The target is a histidine kinase from Verrucomicrobiota, and the sequence used here may represent a single domain of it. The binding site is a mostly helical surface that mixes hydrophobic, polar and charged side chains.

Target sequence: MNRHDTGTSLGLHRPAVEKSPREGIIPDLMTHRVLLVDDETDITELLAYNFRDAGYDVLTAADGMAAVSTAQRWLPEAIVLDLNLPGLDGFAVCEMLRVLPSTRDIPILMLTAFATDQSRRVGLQLGASAYLTKPFSPRDVVVRVTELVSHGKGDADVPA

Starting binder sequence: SRRRRRERIRLLIYLYRLIIERHEKEIADLRAEGEDEAARESIEVKEARIRRHRRVIRELERQL

Folding the sequences together gives this model.
Amino acid sequence: MNRHDTGTSLGLHRPAVEKSPREGIIPDLMTHRVLLVDDETDITELLAYNFRDAGYDVLTAADGMAAVSTAQRWLPEAIVLDLNLPGLDGFAVCEMLRVLPSTRDIPILMLTAFATDQSRRVGLQLGASAYLTKPFSPRDVVVRVTELVSHGKGDADVPA
Amino acid sequence: SRRRRRERIRLLIYLYRLIIERHEKEIADLRAEGEDEAARESIEVKEARIRRHRRVIRELERQL
């Protein structure tokens, strides 16, 4: 009698019913989602490796509109956002995320090659949760995101 | 497609208008509370963003 299929078909990681060994039905109750927004593939791959090693589920976006749409669909628990993006700049991405109800409270860590006191204050005024400059240690980025997720969204403003 | 492109442009215009409205409200609130130095800096930032976003909206509208 096989009306109840218990297998995770196709190896998909989703809340799916499996007829046999543990598979896709287990919810990711301890997995945090992070969205990495940077057009430089080397950077997103390095960060994704470090976040996945720390237990995060990771998606990436290479431009601003992809970042906004992915955040709305996937609802990450934090966003790491590079300011130098093709097309829609990172400040505008931050502003858009803050006006949309579904993403309004998601912590945003901004990464930039150019951090002046002025640019950091502007980013925080536009809704960034924290700010780090390049070059950065990938471990430091993971630690800062973990702090933002743990302490409550949109609250931390301690600079790196 | 041209239809999908226009829908994306209209979404961007809508989002930029929402951002402008939020900044205008925040500026009004800051002025009502009295303008210390931090409030003045915040108002200047928001006004500059409003000006930029209005220009972007005009450019997007030309693409419709």

The design is a 64-residue minibinder that faces the site with two helices. Residues numbered up to 64 below belong to the binder, and all higher numbers to the target. Every structure and outcome is computed, and none rests on a binding measurement. Each variant is made from, and compared with, the best design so far, called the parent.

L11Y+L12Q+R52H is predicted to bind far better than the starting design. On helix 1, L11 only grazes target M65, whereas Y11 packs against it and hydrogen-bonds to target Q72. Q12 keeps the M65 contact of L12. On helix 2, H52 gives up the salt bridge from R52 to target D89. The tyrosine, which offers both a ring and a hydroxyl, is a plausible source of the gain, but its share cannot be separated. All three edits are carried forward.

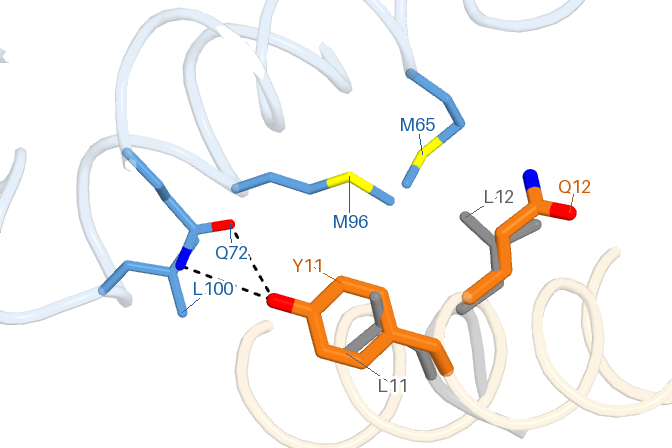
L11Y and L12Q near target M65, Q72, M96 and L100, with old side chains in gray, new ones in orange and target residues in blue. Throughout, dashed lines are the polar contacts of just the one model drawn; some don't hold up in repeat predictions, and the text doesn't count them.

H23T is predicted to bind far worse. H23, on helix 1, hydrogen-bonds to target E95, while T23 makes no lasting contact, and binder H53 also stops packing on E95. Threonine can form hydrogen bonds, but it is probably too short to reach the carboxylate from here.

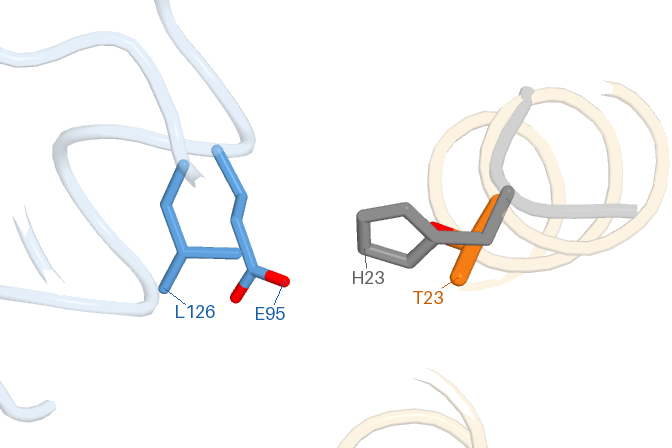
H23T with target E95 and L126.

For S42I+R49S, predicted binding is also much worse. R49, on helix 2, forms salt bridges with target D89 and E95 and packs on L126; S49 retains only a hydrogen bond to E95. I42 packs on target Q125, which S42 hardly reaches, and binder V45 picks up L126. The added packing apparently cannot make up for the lost charge pairing.

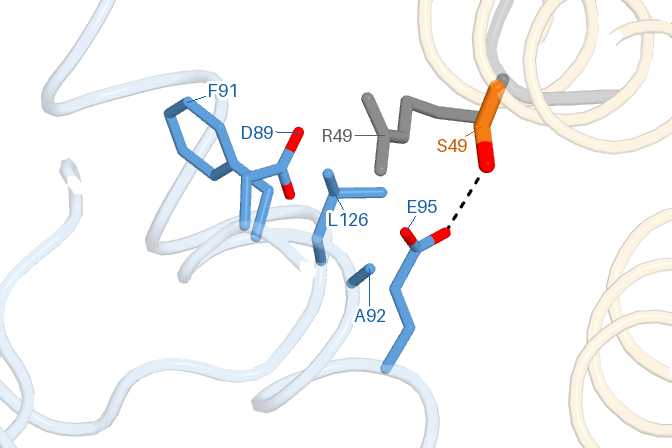
R49S with target D89, E95 and L126.

Q12L+L18H+R49L is predicted to bind far worse, and no reliable pose emerges. In the parent, Q12 rests on target M65 and L18 on V99. The edits put a polar ring at the latter hydrophobic contact and remove the charge that pairs with D89 and E95. Either could contribute.

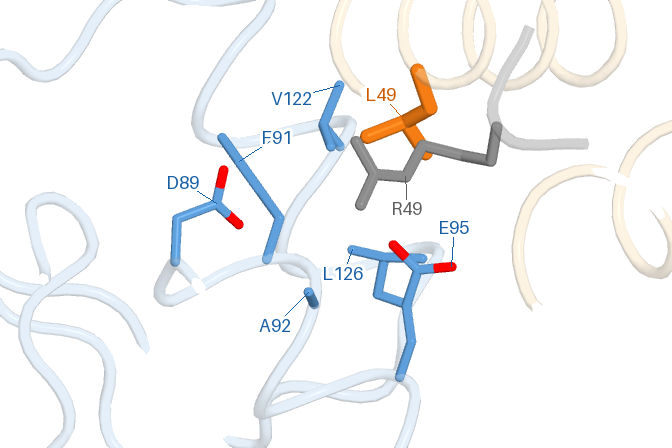
R49L near target D89, E95, V122 and L126.

R49K alone is predicted to bind far worse, again without a dependable pose. Lysine preserves the positive charge, so charge is evidently not enough. The broad guanidinium group of arginine donates hydrogen bonds in several directions and may span target D89 and E95 in a way that the compact amine of lysine cannot.

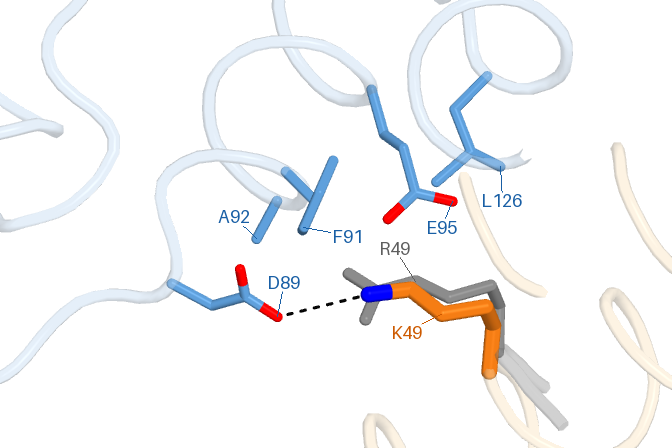
R49K with target D89, F91, A92 and E95.

With R22A+S42N, the binder is predicted to bind worse. R22, on helix 1, hydrogen-bonds to the backbone of target R98 and packs on R98 and V99, whereas A22 only brushes V99. N42 has as little contact with Q125 as S42 does, which makes shortening the arginine the likelier cause.

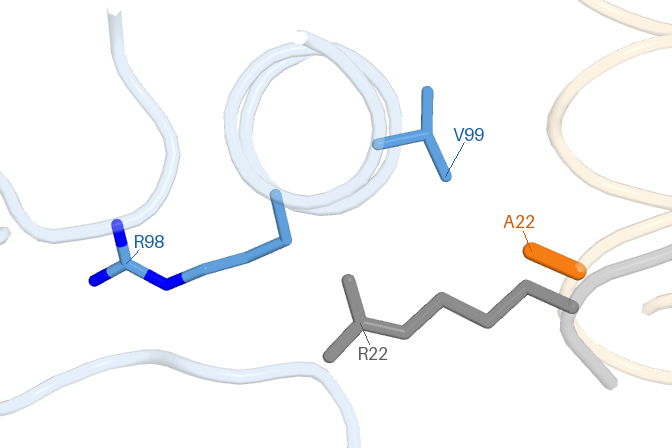
R22A beside target R98 and V99.

I19W+R49F is predicted to bind far worse and yields no trustworthy pose. I19, on helix 1, sits against target E95, M96 and V99, where tryptophan may be too bulky. Phenylalanine, however, cannot form the salt bridges of R49, so this variant does not establish a size limit at position 19.

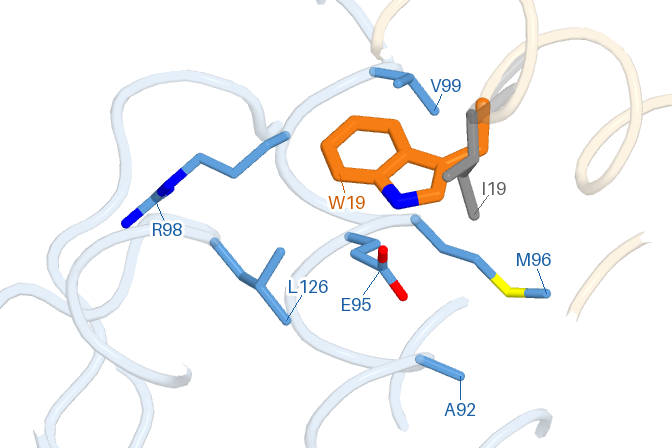
I19W laid onto the parent's pose, near target E95, M96 and V99.

I19V+V45G leaves predicted binding about the same. V19 reaches the same target residues as I19, so the smaller branched side chain seems sufficient. G45 loses the packing of V45 on target V122, and R49 loses its L126 contact. Those contacts may be worth little here, or the two edits may offset each other. Neither edit is kept.

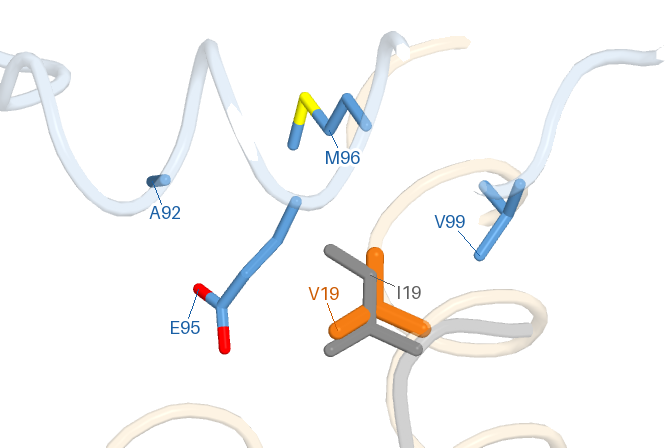
I19V with target A92, E95, M96 and V99.

V45I is predicted to bind better. The isoleucine, on helix 2, keeps the contact with target V122 and extends to Q125, and binder S42 gains a hydrogen bond to Q125. The extra carbon probably helps this part of the helix settle against the target. This variant becomes the parent.

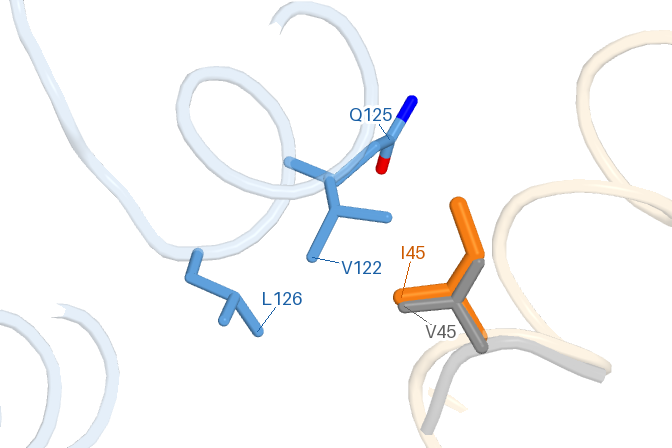
V45I with target V122, Q125 and L126.

Q12L+R22Q is predicted to bind worse than this new parent. L12 packs on target M65 just as Q12 does. Q22 still lies on V99, but both the packing on R98 and the hydrogen bond to its backbone disappear. Together with the earlier alanine variant, this suggests that the reach of arginine matters, although neither tests position 22 alone.

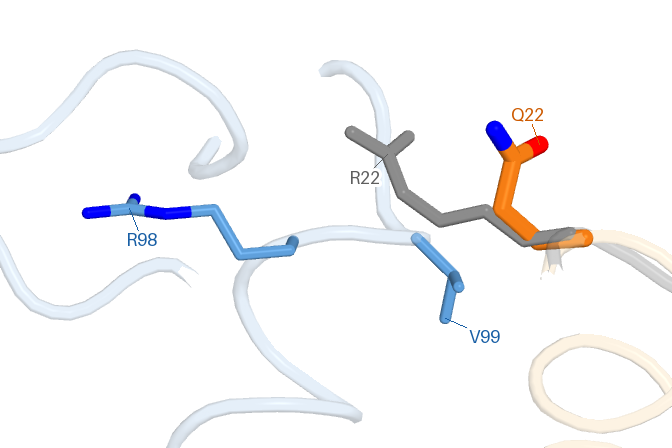
R22Q beside target R98 and V99.

R8G makes essentially no difference to predicted binding. Neither residue at this helix 1 position is in sustained contact with the target, so the side chain appears dispensable for the interface. The parent keeps R8.

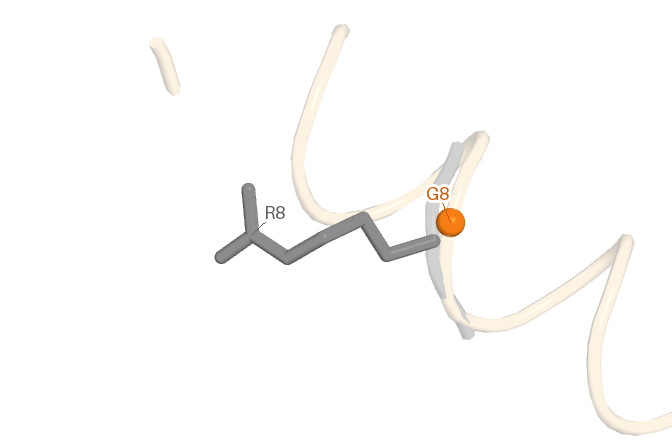
R8G, with no target residue close enough to be drawn.

For Y16D+S42N+I45W, the prediction is worse binding. Y16, on helix 1, packs on target M96, which the short, charged D16 scarcely meets. N42 loses the hydrogen bond to Q125, and W45 keeps V122 but trades Q125 for L126. The salt bridge from binder E41 to target R121 also disappears, as does the packing of R49 on L126. The large indole may disturb the seating of helix 2, but any of the edits could be responsible.

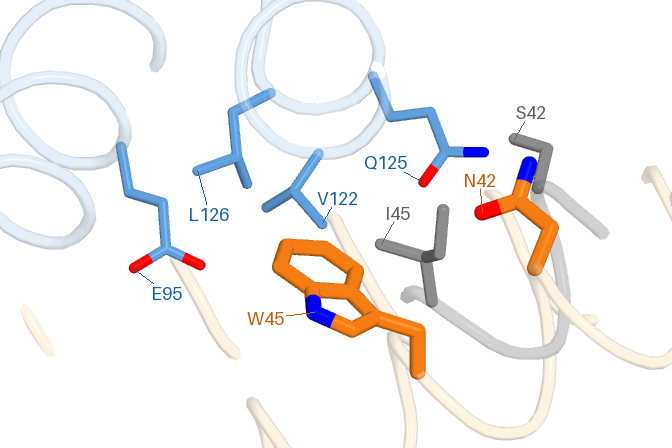
I45W and S42N near target V122, Q125 and L126.

L15N+E41D+R49G is predicted to bind far worse, with no pose that can be relied on. Each edit alters a contact of the parent: L15 packs on target M96 and L100, E41 pairs with R121, and R49 with D89 and E95. Given the other variants at position 49, losing the arginine could suffice, so little can be concluded about N15 or D41.

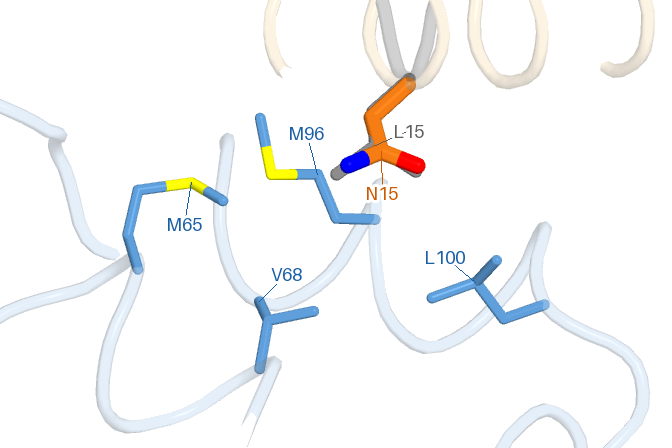
L15N laid onto the parent's pose, near target M65, V68, M96 and L100.

Y16R+I19V is predicted to bind better. R16 packs on target M96 as Y16 does, presumably through its aliphatic stem, and V19 retains the contacts of I19 with E95, M96 and V99. These unchanged contacts do not explain the gain, and neither edit is tested alone. Both pass into the parent.

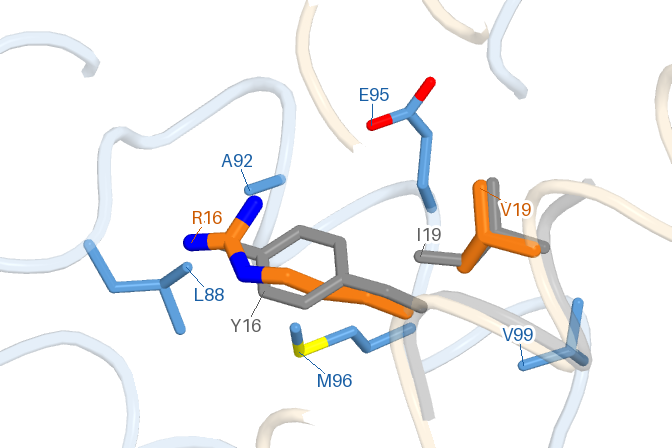
Y16R and I19V with target L88, E95, M96 and V99.

With I45F+H53Y, predicted binding becomes far worse. F45 keeps target V122 and adds L126, while Y53, also on helix 2, reproduces the packing of H53 on A92 and E95 and its hydrogen bond to E95. Elsewhere, R49 loses L126 and Y11 stops packing on M65. The larger rings may shift the binder as a whole. As with W45, an aromatic residue at position 45 reaches L126 while R49 loses it.

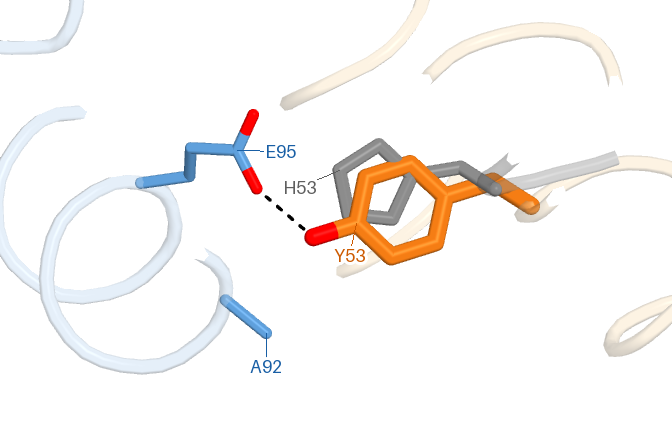
H53Y with target A92 and E95.

V19K is predicted to bind far worse, and the binder has no credible pose. V19 fits against target E95, M96 and V99. Although lysine might seem a good partner for E95, it probably forces a long, charged side chain into a close, largely hydrophobic space that suits valine and isoleucine.

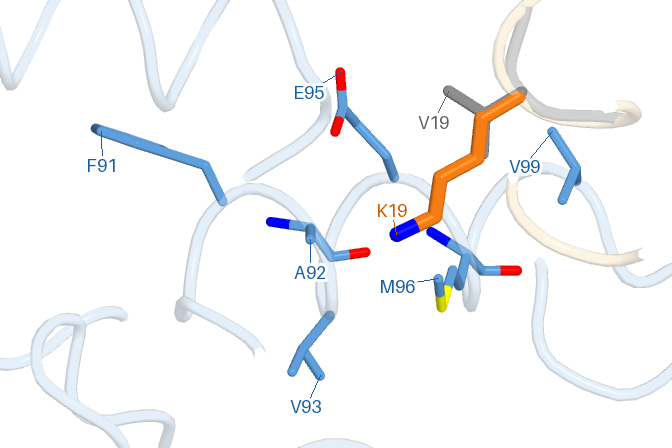
V19K laid onto the parent's pose, near target A92, E95, M96 and V99.

Y11M+R49E is likewise predicted to bind much worse. M11 still packs on target M65 but lacks the hydrogen bond of tyrosine to Q72. E49 stays against L126, yet replaces the salt bridges with a negative charge close to E95. Repulsion is a likely contributor, and the cost of the methionine cannot be separated from it.

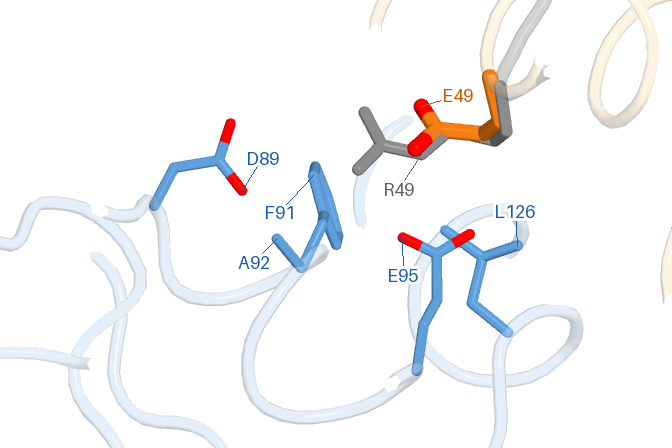
R49E with target D89, E95 and L126.

R49I by itself is predicted to bind far worse. Isoleucine preserves the packing on target L126 but cannot pair with D89 or E95. The losses extend along both helices: R22 lets go of R98, and S42 loses its hydrogen bond to Q125. The salt bridges therefore seem to help position the whole binder, which hydrophobic contact at position 49 does not achieve.

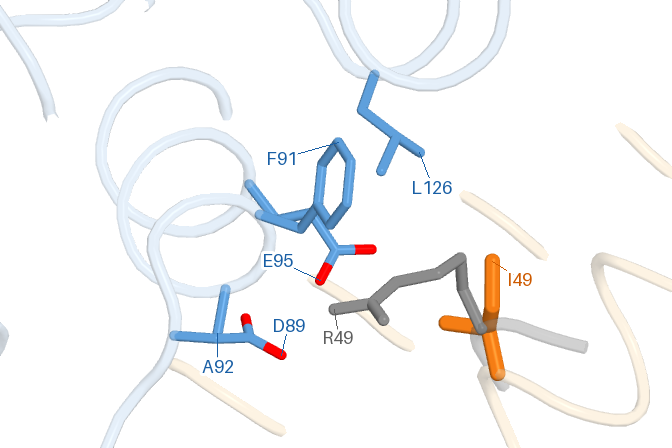
R49I with target D89, F91, E95 and L126.

For L15Q, predicted binding is far worse. L15, on helix 1, packs on target M96 and L100, whereas Q15 keeps only M96, and Y11 no longer packs on M65. A polar amide is probably a poor match for this hydrophobic patch, even though glutamine is close to leucine in size.

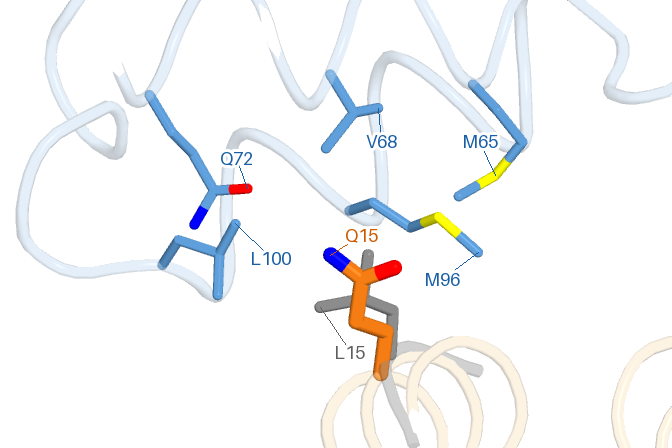
L15Q near target M65, V68, M96 and L100.

The best design overall is the parent formed by Y16R+I19V, which differs from the start by L11Y+L12Q+Y16R+I19V+V45I+R52H. It is predicted to bind far better than the starting design, and its interface is modelled with confidence.

Final binder sequence: SRRRRRERIRYQIYLRRLVIERHEKEIADLRAEGEDEAARESIEIKEARIRHHRRVIRELERQL

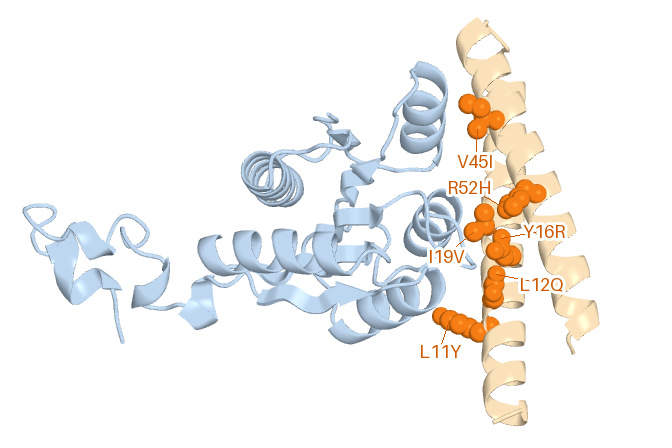
The final complex, with the target in pale blue, the binder in pale orange and side chains that differ from the start as orange spheres.

The predictions favor a binder that meets the acidic pair of the target, D89 and E95, with arginine at position 49. Every variant lacking it is predicted to bind far worse, including the single changes to lysine and isoleucine. Histidine at position 23 supplies a further hydrogen bond to E95 that threonine does not replace. H53 also engages E95, although its own importance is not isolated.

Along helix 1, the predictions favor aliphatic side chains against target M96, V99 and L100: leucine at 15 and valine or isoleucine at 19, with L18 also resting on V99. Around them, the preferred design has Y11 reaching target M65 and Q72, Q12 on M65, R16 on M96 and R22 at the backbone of R98, choices supported only by combined edits. On helix 2, isoleucine is favored over valine at 45, against target V122, while S42 and E41 pair with target Q125 and R121.

The clearest things to avoid are replacing R49, shortening H23 to threonine, and placing glutamine at 15 or lysine at 19. With less certainty, the predictions also disfavor shorter side chains at 22 and bulky aromatic ones at 45.